# Nanobody variants against a Haladaptatus output domain

The target is a halobacterial output domain-containing protein from Haladaptatus, possibly a single domain of it.

Target sequence: MSNEDSPNSDDGDPPKGIQLQYDWSSTEPSTAVVETTAQAANCDHRELSPLYDSIDPDAFDAILARTRTNIDTTTSISFTYAGYSVTVHSTGTIHVAPV

Starting nanobody (VHH): QWQLVESGGGLVQAGGSLRLSCTASGFTFRRSFMGWYRQTAGNEREWVAFIFPNGVTIYADSVKGRFTISRDNAKNTVYLQMNSLKPEDTAVYYCAALVRPGRRSPGDFPEYWGQGTPVTVSS

In silico complex, binder last:
Amino acid sequence: MSNEDSPNSDDGDPPKGIQLQYDWSSTEPSTAVVETTAQAANCDHRELSPLYDSIDPDAFDAILARTRTNIDTTTSISFTYAGYSVTVHSTGTIHVAPV
Amino acid sequence: QWQLVESGGGLVQAGGSLRLSCTASGFTFRRSFMGWYRQTAGNEREWVAFIFPNGVTIYADSVKGRFTISRDNAKNTVYLQMNSLKPEDTAVYYCAALVRPGRRSPGDFPEYWGQGTPVTVSS
């Protein structure tokens, strides 16, 4: 029985849009945006433009924390970062897709 | 002492429009993050829209394309233009300000609230 997941499908081509799930109690939304966008771009996060050029990361985290109080109501925040369309859901889901 | 004064709420028919205003004093408005929340009877308060000091706007999915938030720093005023109103938009709308006390706050920004302005959308 093989222990490898499927072969790396991200072997040098820019990926299509991706969706990842985070736990906002353990990961800051601003950190998750950078990490998920780096994965979509198939690069190290240090190669991306600084997030603050697109949105204030401390304010984004604070605002997202306020939107999480409505567990029965899904809300999302969308903006452009590093040439990608980023959507962050109060439930922990991040969608990143090429603009 | 800070103050947020809301106006513009009222009764409107479905499909109609309202413009809410919120005038601020007692803090540095142009550096504040301004927003709107709403609350329906029996439910928790729901975030509607935010506008950053640099003019970046973000919206809840339920209002995208219908609501527009804007600010006038010269008048210390934030607006919520609500178009194509639906009965489900009926709520008390609250103006909010998040004032940055410093960078890298581990908790929430200090939050100031208005008293709320009721909006009723009838069918």
């Amino acid at each position: 029985m093989s222990n490898e997941d499927s072969p790396n499908s991200d072997d040098g081509d820019p990926p299509k849009g991706i969706q990842l799930q985070y736990d906002w109690s353990s990961t800051e939304p601003s950190t998750a945006v950078v990490e998920t966008t780096a994965q979509a771009a198939n690069c190290d996060h240090r190669e991306l433009s600084p997030l603050y050029d697109s949105i204030d990361p401390d304010a984004f985290d604070a605002i997202l924390a306020r939107t999480r109080t409505n567990i029965d109501t899904t809300t999302s925040i969308s903006f452009t970062y590093a040439g990608y369309s980023v959507t962050v859901h109060s439930t922990g889901t991040i969608h990143v897709a090429p603009v | 002492q800070w103050q947020l004064v809301e106006s513009g709420g009222g009764l409107v028919q479905a499909g109609g429009s309202l413009r809410l205003s919120c005038t601020a004093s007692g803090f540095t408005f142009r550096r504040s993050f301004m927003g709107w929340y709403r609350q329906t009877a029996g439910n928790e308060r729901e975030w509607v829209a935010f506008i950053f000091p640099n003019g970046v706007t973000i919206y809840a999915d339920s209002v995208k394309g219908r609501f527009t938030i804007s600010r006038d720093n010269a008048k210390n005023t934030v607006y919520l233009q609500m178009n194509s109103l639906k009965p489900e938009d009926t709520a008390v709308y609250y103006c909010a300000a998040l004032v940055r006390p410093g960078r890298r706050s581990p908790g929430d920004f200090p939050e100031y609230w208005g008293q709320g302005t009721p909006v009723t959308v009838s069918s």

The site combines a largely helical stretch of the target, from Tyr52 to Thr69, with a loop and the strand from Ser76 to Phe79. Numbering is sequential along each chain, without an antibody scheme. All structures and binding outcomes here are computed, not measured. Each variant changes the baseline, the best binder so far.

## 1. Phe33Tyr/Phe52Trp/Asp108Gln

One residue changes in each CDR of the starting binder, which has no reliable placement on the target. The variant's interface is predicted to bind worse. It cannot be placed either, so contacts offer no explanation.

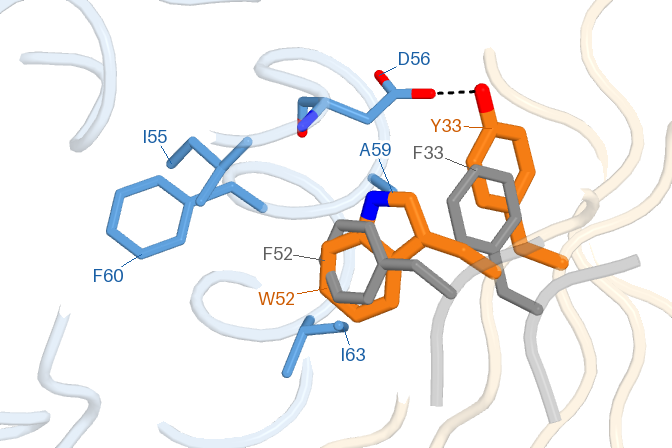
Phe52Trp and Phe33Tyr, with old side chains gray, new ones orange, and target residues including Ile55, Phe60 and Ile63 blue. Only one of the repeated predictions is pictured each time, with dashes for its possible hydrogen bonds; the text counts only contacts that most of the models share.

## 2. Arg100Tyr/Arg104Tyr/Phe109Tyr

Three CDR3 residues with unknown contacts become tyrosine. This is expected to leave the binder less able to bind. The pose remains uncertain, and the starting design stays the baseline.

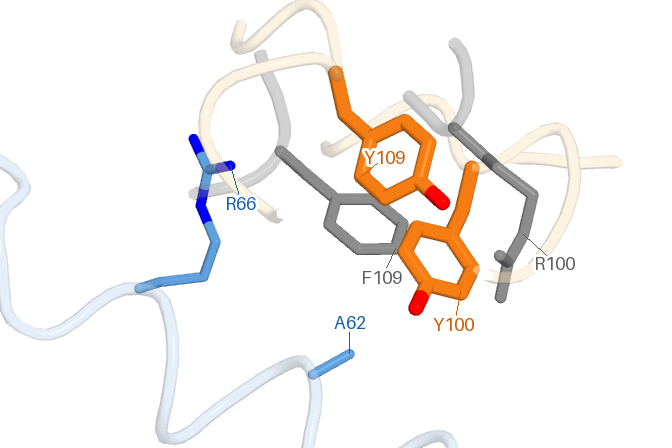
Phe109Tyr and Arg100Tyr near target Ala62 and Arg66, with the old binder overlaid on the new pose.

## 3. Ile58Thr/Val99Ile/Pro110Glu

Ile58 lies in CDR2 and the others in CDR3, all without assignable contacts. Judged against the baseline, the modelled hold is firmer, and all three changes carry forward.

A pose emerges in which Thr58 hydrogen-bonds to target Thr75 and the Ser76 backbone, and rests against target Ile77. Ile99 and Glu110 make no lasting contact, though their contribution cannot be separated from that of Thr58.

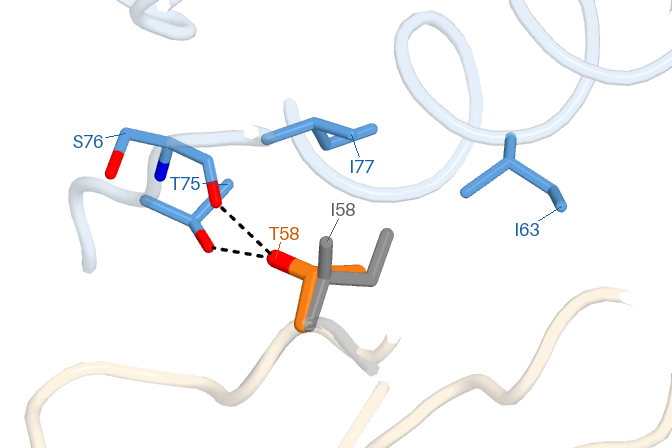
Ile58Thr near target Thr75, Ser76 and Ile77, with the old binder overlaid on the new pose.

## 4. Val56Asn/Thr58Ile

In CDR2, Val56 grazes target Ile77, Ser78 and Phe79, while Thr58 makes the bonds just described. Binding is expected to decrease. The pose becomes uncertain, possibly through losing the threonine hydroxyl, adding polarity beside hydrophobic strand residues, or both.

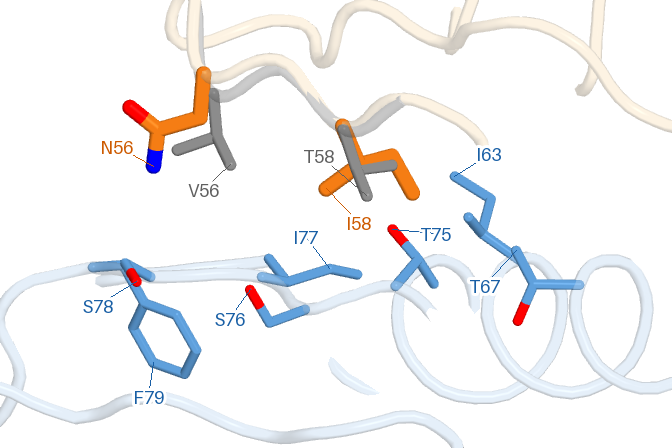
Thr58Ile and Val56Asn overlaid on the earlier pose, near target Thr75 through Phe79.

## 5. Tyr59Glu

CDR2 Tyr59 hydrogen-bonds through its backbone to target Thr75. The interface is predicted to bind better, and Glu59 is kept.

The backbone bond persists, while binder Trp47 trades target Asn70 for Thr73. Glutamate gains no partner, so the contacts do not clearly explain the improvement.

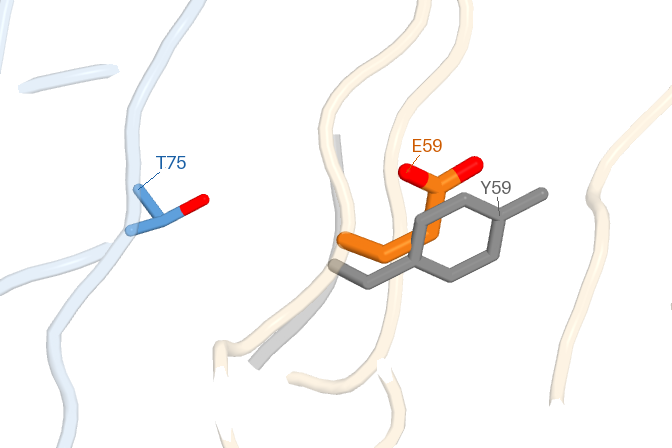
Tyr59Glu beside target Thr75.

## 6. Thr58Ile/Glu59Tyr/Glu111Leu

Thr58 and Glu59 both bond to target Thr75, and CDR3 Glu111 forms a salt bridge with target Arg66. The changes are predicted to leave the binder less able to bind.

In a shifted pose, Ile58 meets target Ile63 and Ile77, Tyr59 skims the strand, and Leu111 still touches target Arg66. The new contacts probably fail to repay the lost hydrogen bonds and charge pairing.

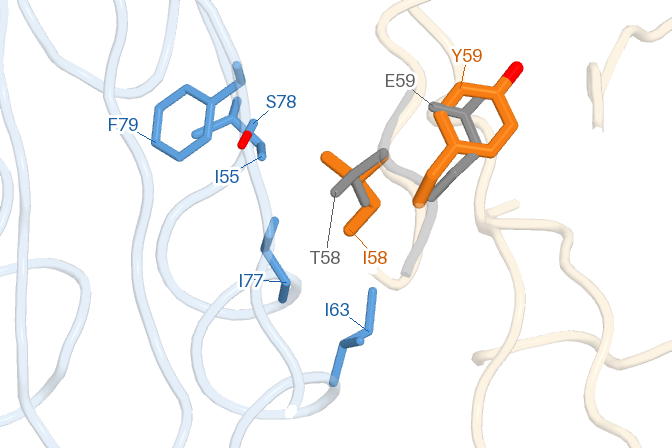
Thr58Ile and Glu59Tyr near target Ile63 and Ile77, with the old binder overlaid on the new pose.

## 7. Phe33Asn/Phe109Leu

CDR1 Phe33 lies against target Asp56, Ala59 and Ile63, and CDR3 Phe109 against target Asp58, Ala59 and Ala62. The computed hold is firmer, and both changes join the baseline.

Both new residues still touch target Ala59, and Leu109 retains target Asp58. Binder Trp47, Phe50 and Val56 gain contacts with target Ile63, Ala59 and Phe79, respectively, although some packing is lost elsewhere. Smaller side chains may let their neighbours settle closer.

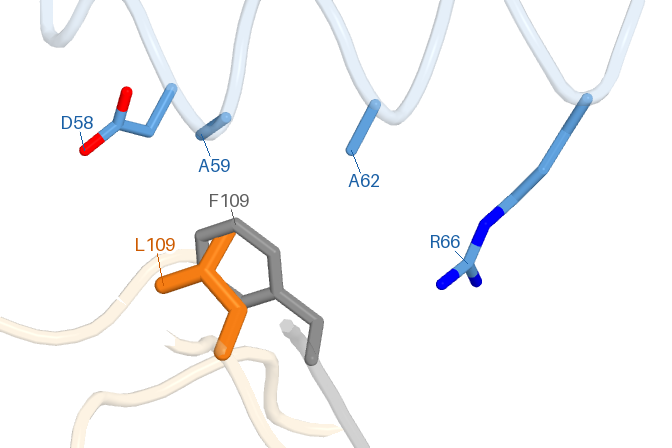
Phe109Leu near target Asp58, Ala59 and Ala62.

## 8. Asn33Arg/Phe52Met/Gly107Tyr

Asn33 touches target Ala59, Phe52 covers target Ile55, Ala59, Phe60 and Ile77, and CDR3 Gly107 has no consistent partner. Binding is expected to decrease sharply. No dependable pose remains; added bulk at 33 or 107, or the missing ring at 52, could be responsible.

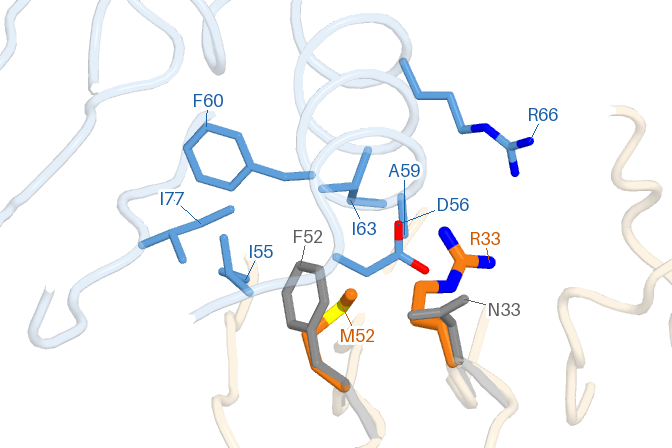
Phe52Met and Asn33Arg overlaid on the earlier pose, near target Ile55, Ala59 and Phe60.

## 9. Asn54Tyr/Thr58Tyr

CDR2 Asn54 hydrogen-bonds to the backbone of target Ser54, and Thr58 to target Thr75 and Ser76. The interface is predicted to bind far worse. The binder has no clear placement, perhaps because two large rings cannot reproduce the bonds of short polar side chains.

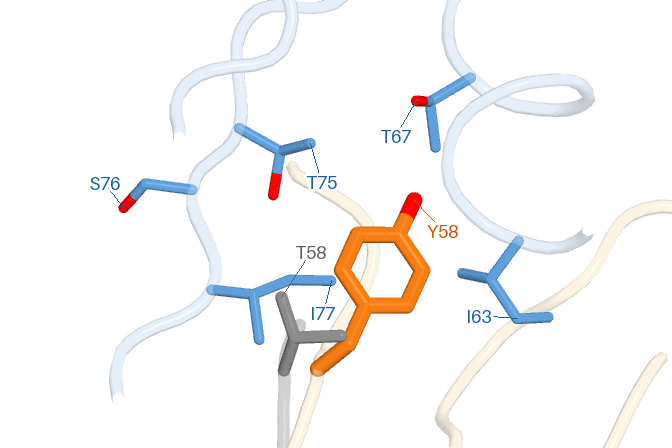
Thr58Tyr near target Thr75, Ser76 and Ile77.

## 10. Asn33Phe/Phe50His

Asn33 and CDR2 Phe50 both contact target Ala59, with Phe50 also reaching target Ile63. The binder is predicted to be much less able to bind, and its pose becomes unreliable. Phe33 was compatible with earlier poses, so polar histidine at a hydrophobic patch is a plausible cause, though it is not tested alone.

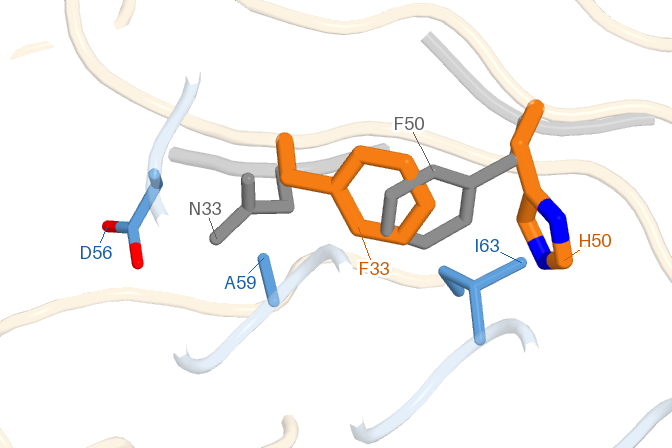
Asn33Phe and Phe50His near target Asp56, Ala59 and Ile63.

## 11. Phe50Met/Thr58Ile

Phe50 sits on target Ala59 and Ile63, while Thr58 bonds to target Thr75 and Ser76 and touches Ile77. Against the baseline, the modelled hold is firmer, and both changes are kept.

The pose shifts, leaving Met50 on target Ile63 and Ile58 on target Ile77. Binder Asn33 gains target Asp56, Tyr37 reaches target Arg66, and Glu44 hydrogen-bonds to target Thr69, while Phe52 leaves target Ala59 and Phe60. Ile58 accompanied losses in variants 4 and 6, so its value seems to depend on its neighbours and the pose.

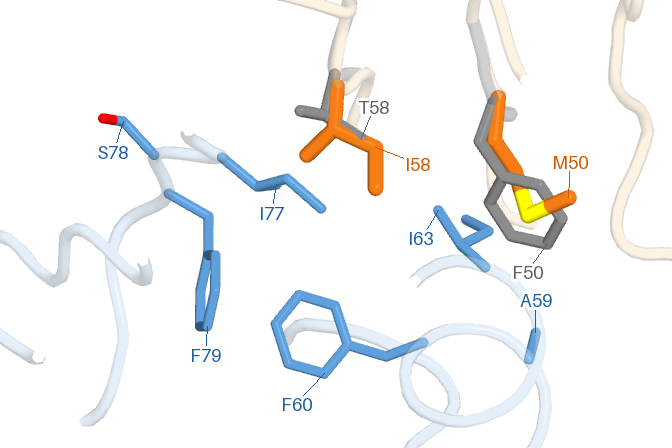
Thr58Ile and Phe50Met near target Ile63 and Ile77, with the old binder overlaid on the new pose.

## 12. Asn33Thr/Phe52Glu/Leu98Ile

Asn33 hydrogen-bonds to target Asp56, Phe52 rests on target Ile55 and Asp56, and CDR3 Leu98 touches target Ala59. Binding is expected to fall steeply.

The replacements keep those partners, but the pose moves: binder Asn54 loses its hydrogen bonds and Ile58 leaves target Ile77. Glu52 bonds to the backbone of target Asp56, yet its charge may suit this acidic patch poorly.

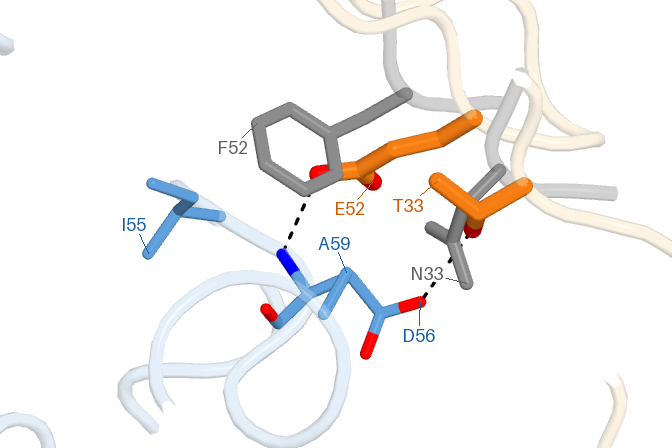
Phe52Glu and Asn33Thr near target Ile55, Asp56 and Ala59.

## 13. Asn54Tyr/Glu59Gln/Gly107Lys

Asn54 bonds to the backbones of target Asp53 and Ser54. Glu59 only brushes target Ser76, as Gly107 does target Asp58. The interface is predicted to bind about the same, so the baseline stands.

Tyr54 leans on target Asp53 and binder Val56 gains target Ser54, while Gln59 and Lys107 remain peripheral. This packing may offset hydrogen bonds lost at binder positions 44, 54 and 61.

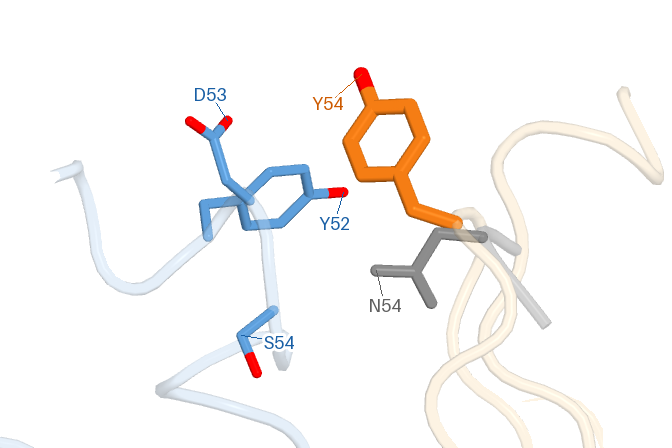
Asn54Tyr near target Tyr52, Asp53 and Ser54.

## 14. Asn54Tyr/Leu109Asp

Asn54 holds the same target backbone, and Leu109 lies against target Asp58 and Ala59. The pair is expected to leave the binder far less able to bind. No trustworthy pose results. Since Tyr54 is tolerated in variant 13, repulsion between Asp109 and target Asp58 is a likely but unisolated cause.

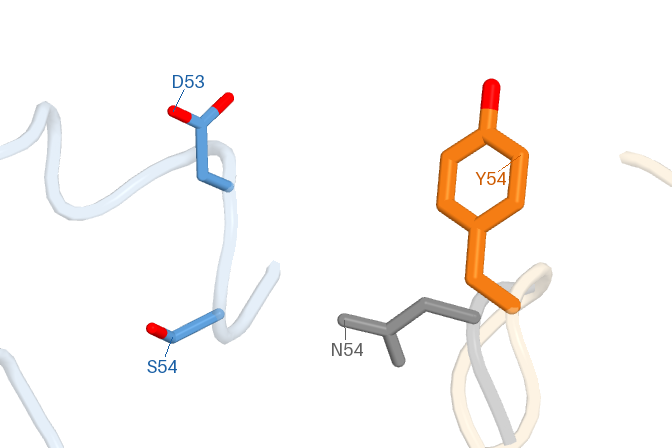
Asn54Tyr beside target Asp53 and Ser54.

## 15. Phe52Leu

Phe52 contacts target Ile55 and Asp56. With leucine, the computed hold is far looser.

Leu52 keeps only target Asp56. As in variant 12, the pose shifts, costing binder Asn54 its bonds and Ile58 its contact with target Ile77. The phenyl ring appears to position CDR2 as a whole.

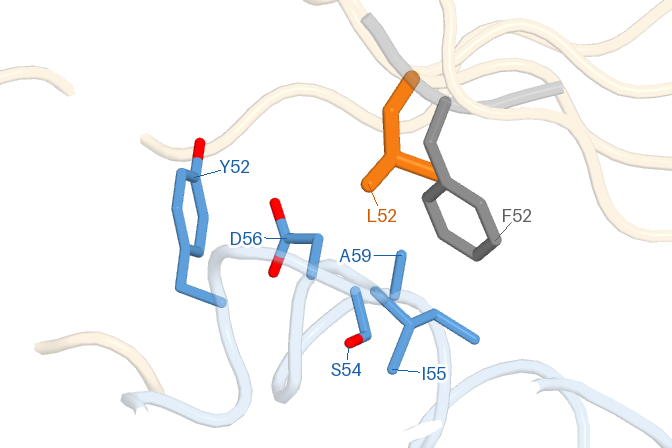
Phe52Leu near target Ile55 and Asp56.

## 16. Leu109His

Leu109 rests against target Asp58 and Ala59. Binding is expected to decrease relative to the baseline. His109 touches target Ala62 instead, as Phe109 once did, suggesting that a ring fits this spot less well than leucine.

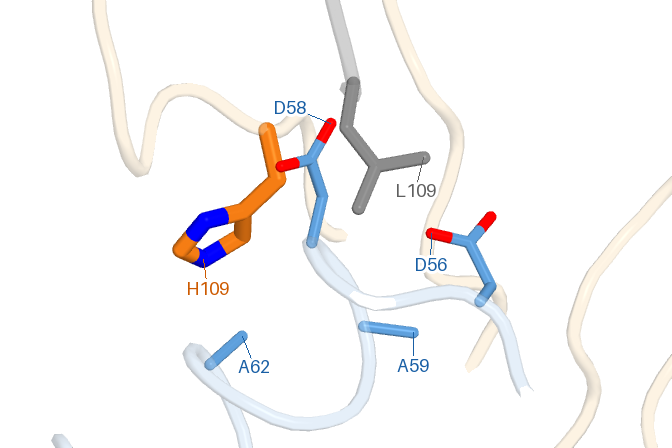
Leu109His near target Asp58, Ala59 and Ala62.

## 17. Asn54Ile

Asn54 hydrogen-bonds to the target backbone at Asp53 and Ser54. The interface is predicted to bind worse. Binder Ile54 and Val56 both meet target Ser54, but this packing apparently does not make up for the missing bonds.

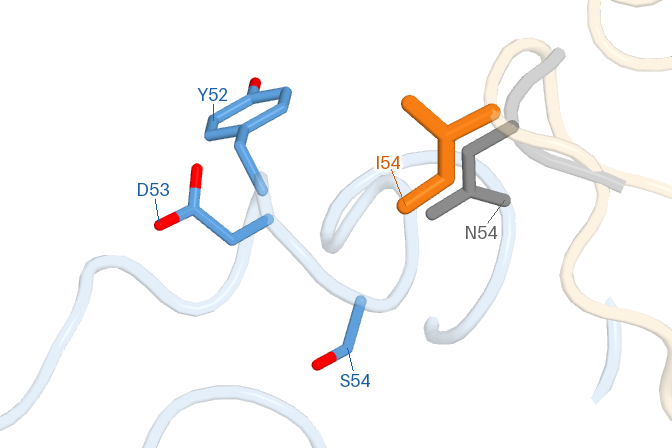
Asn54Ile near target Tyr52, Asp53 and Ser54.

## 18. Arg100Tyr/Glu111Leu

In CDR3, Arg100 forms salt bridges with target Asp56 and Asp58, and Glu111 with target Arg66. The changes are predicted to leave the binder much less able to bind.

Tyr100 touches and hydrogen-bonds to target Asp58, while Leu111 finds no stable partner. Removing charge pairing at both positions probably explains the drop, though their shares are unknown.

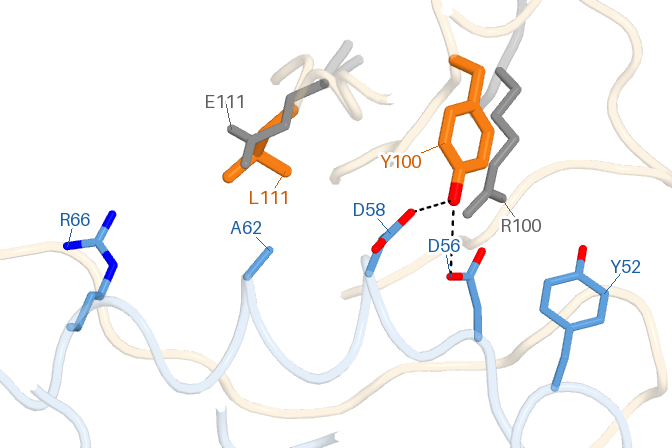
Arg100Tyr and Glu111Leu near target Asp56, Asp58 and Arg66.

## The resulting design

Variant 11 is the overall best, with a confidently modelled interface and far better predicted binding than the start. It carries Phe33Asn/Phe50Met/Tyr59Glu/Val99Ile/Phe109Leu/Pro110Glu, with position 58 back at isoleucine.

Final sequence: QWQLVESGGGLVQAGGSLRLSCTASGFTFRRSNMGWYRQTAGNEREWVAMIFPNGVTIEADSVKGRFTISRDNAKNTVYLQMNSLKPEDTAVYYCAALIRPGRRSPGDLEEYWGQGTPVTVSS

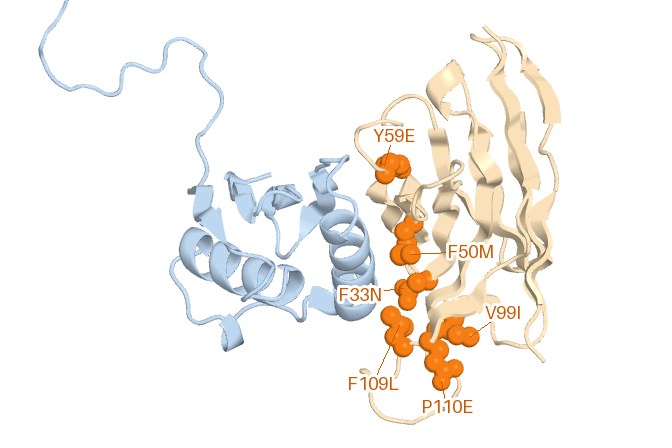
The final complex, with the target pale blue, the binder pale orange, and side chains that differ from the start as orange spheres.

## What this target wants

The predictions favor a hydrophobic centre: binder Trp47, Met50 and Ile58 over target Ile63 and Ile77, Leu98 and Leu109 on target Ala59, and Phe52 on target Ile55. Around it they favor complementary charges, with Arg100 facing target Asp56 and Asp58 and Glu111 facing target Arg66. Short amides at 33 and 54 bond to target Asp56 and the nearby backbone. The framework also contributes, with Tyr37 and Trp113 against target Arg66, Glu44 bonding to target Thr69, and Asp61 to target Thr75 and Ser76.

Single changes support Phe52, Asn54, Leu109 and, in an earlier pose, Glu59; the other preferences rest on grouped changes or contacts alone. Position 58 takes threonine or isoleucine depending on context. The predictions disfavor replacing Phe52, placing an acid or a ring at 109, and removing the charges at 100 and 111 together.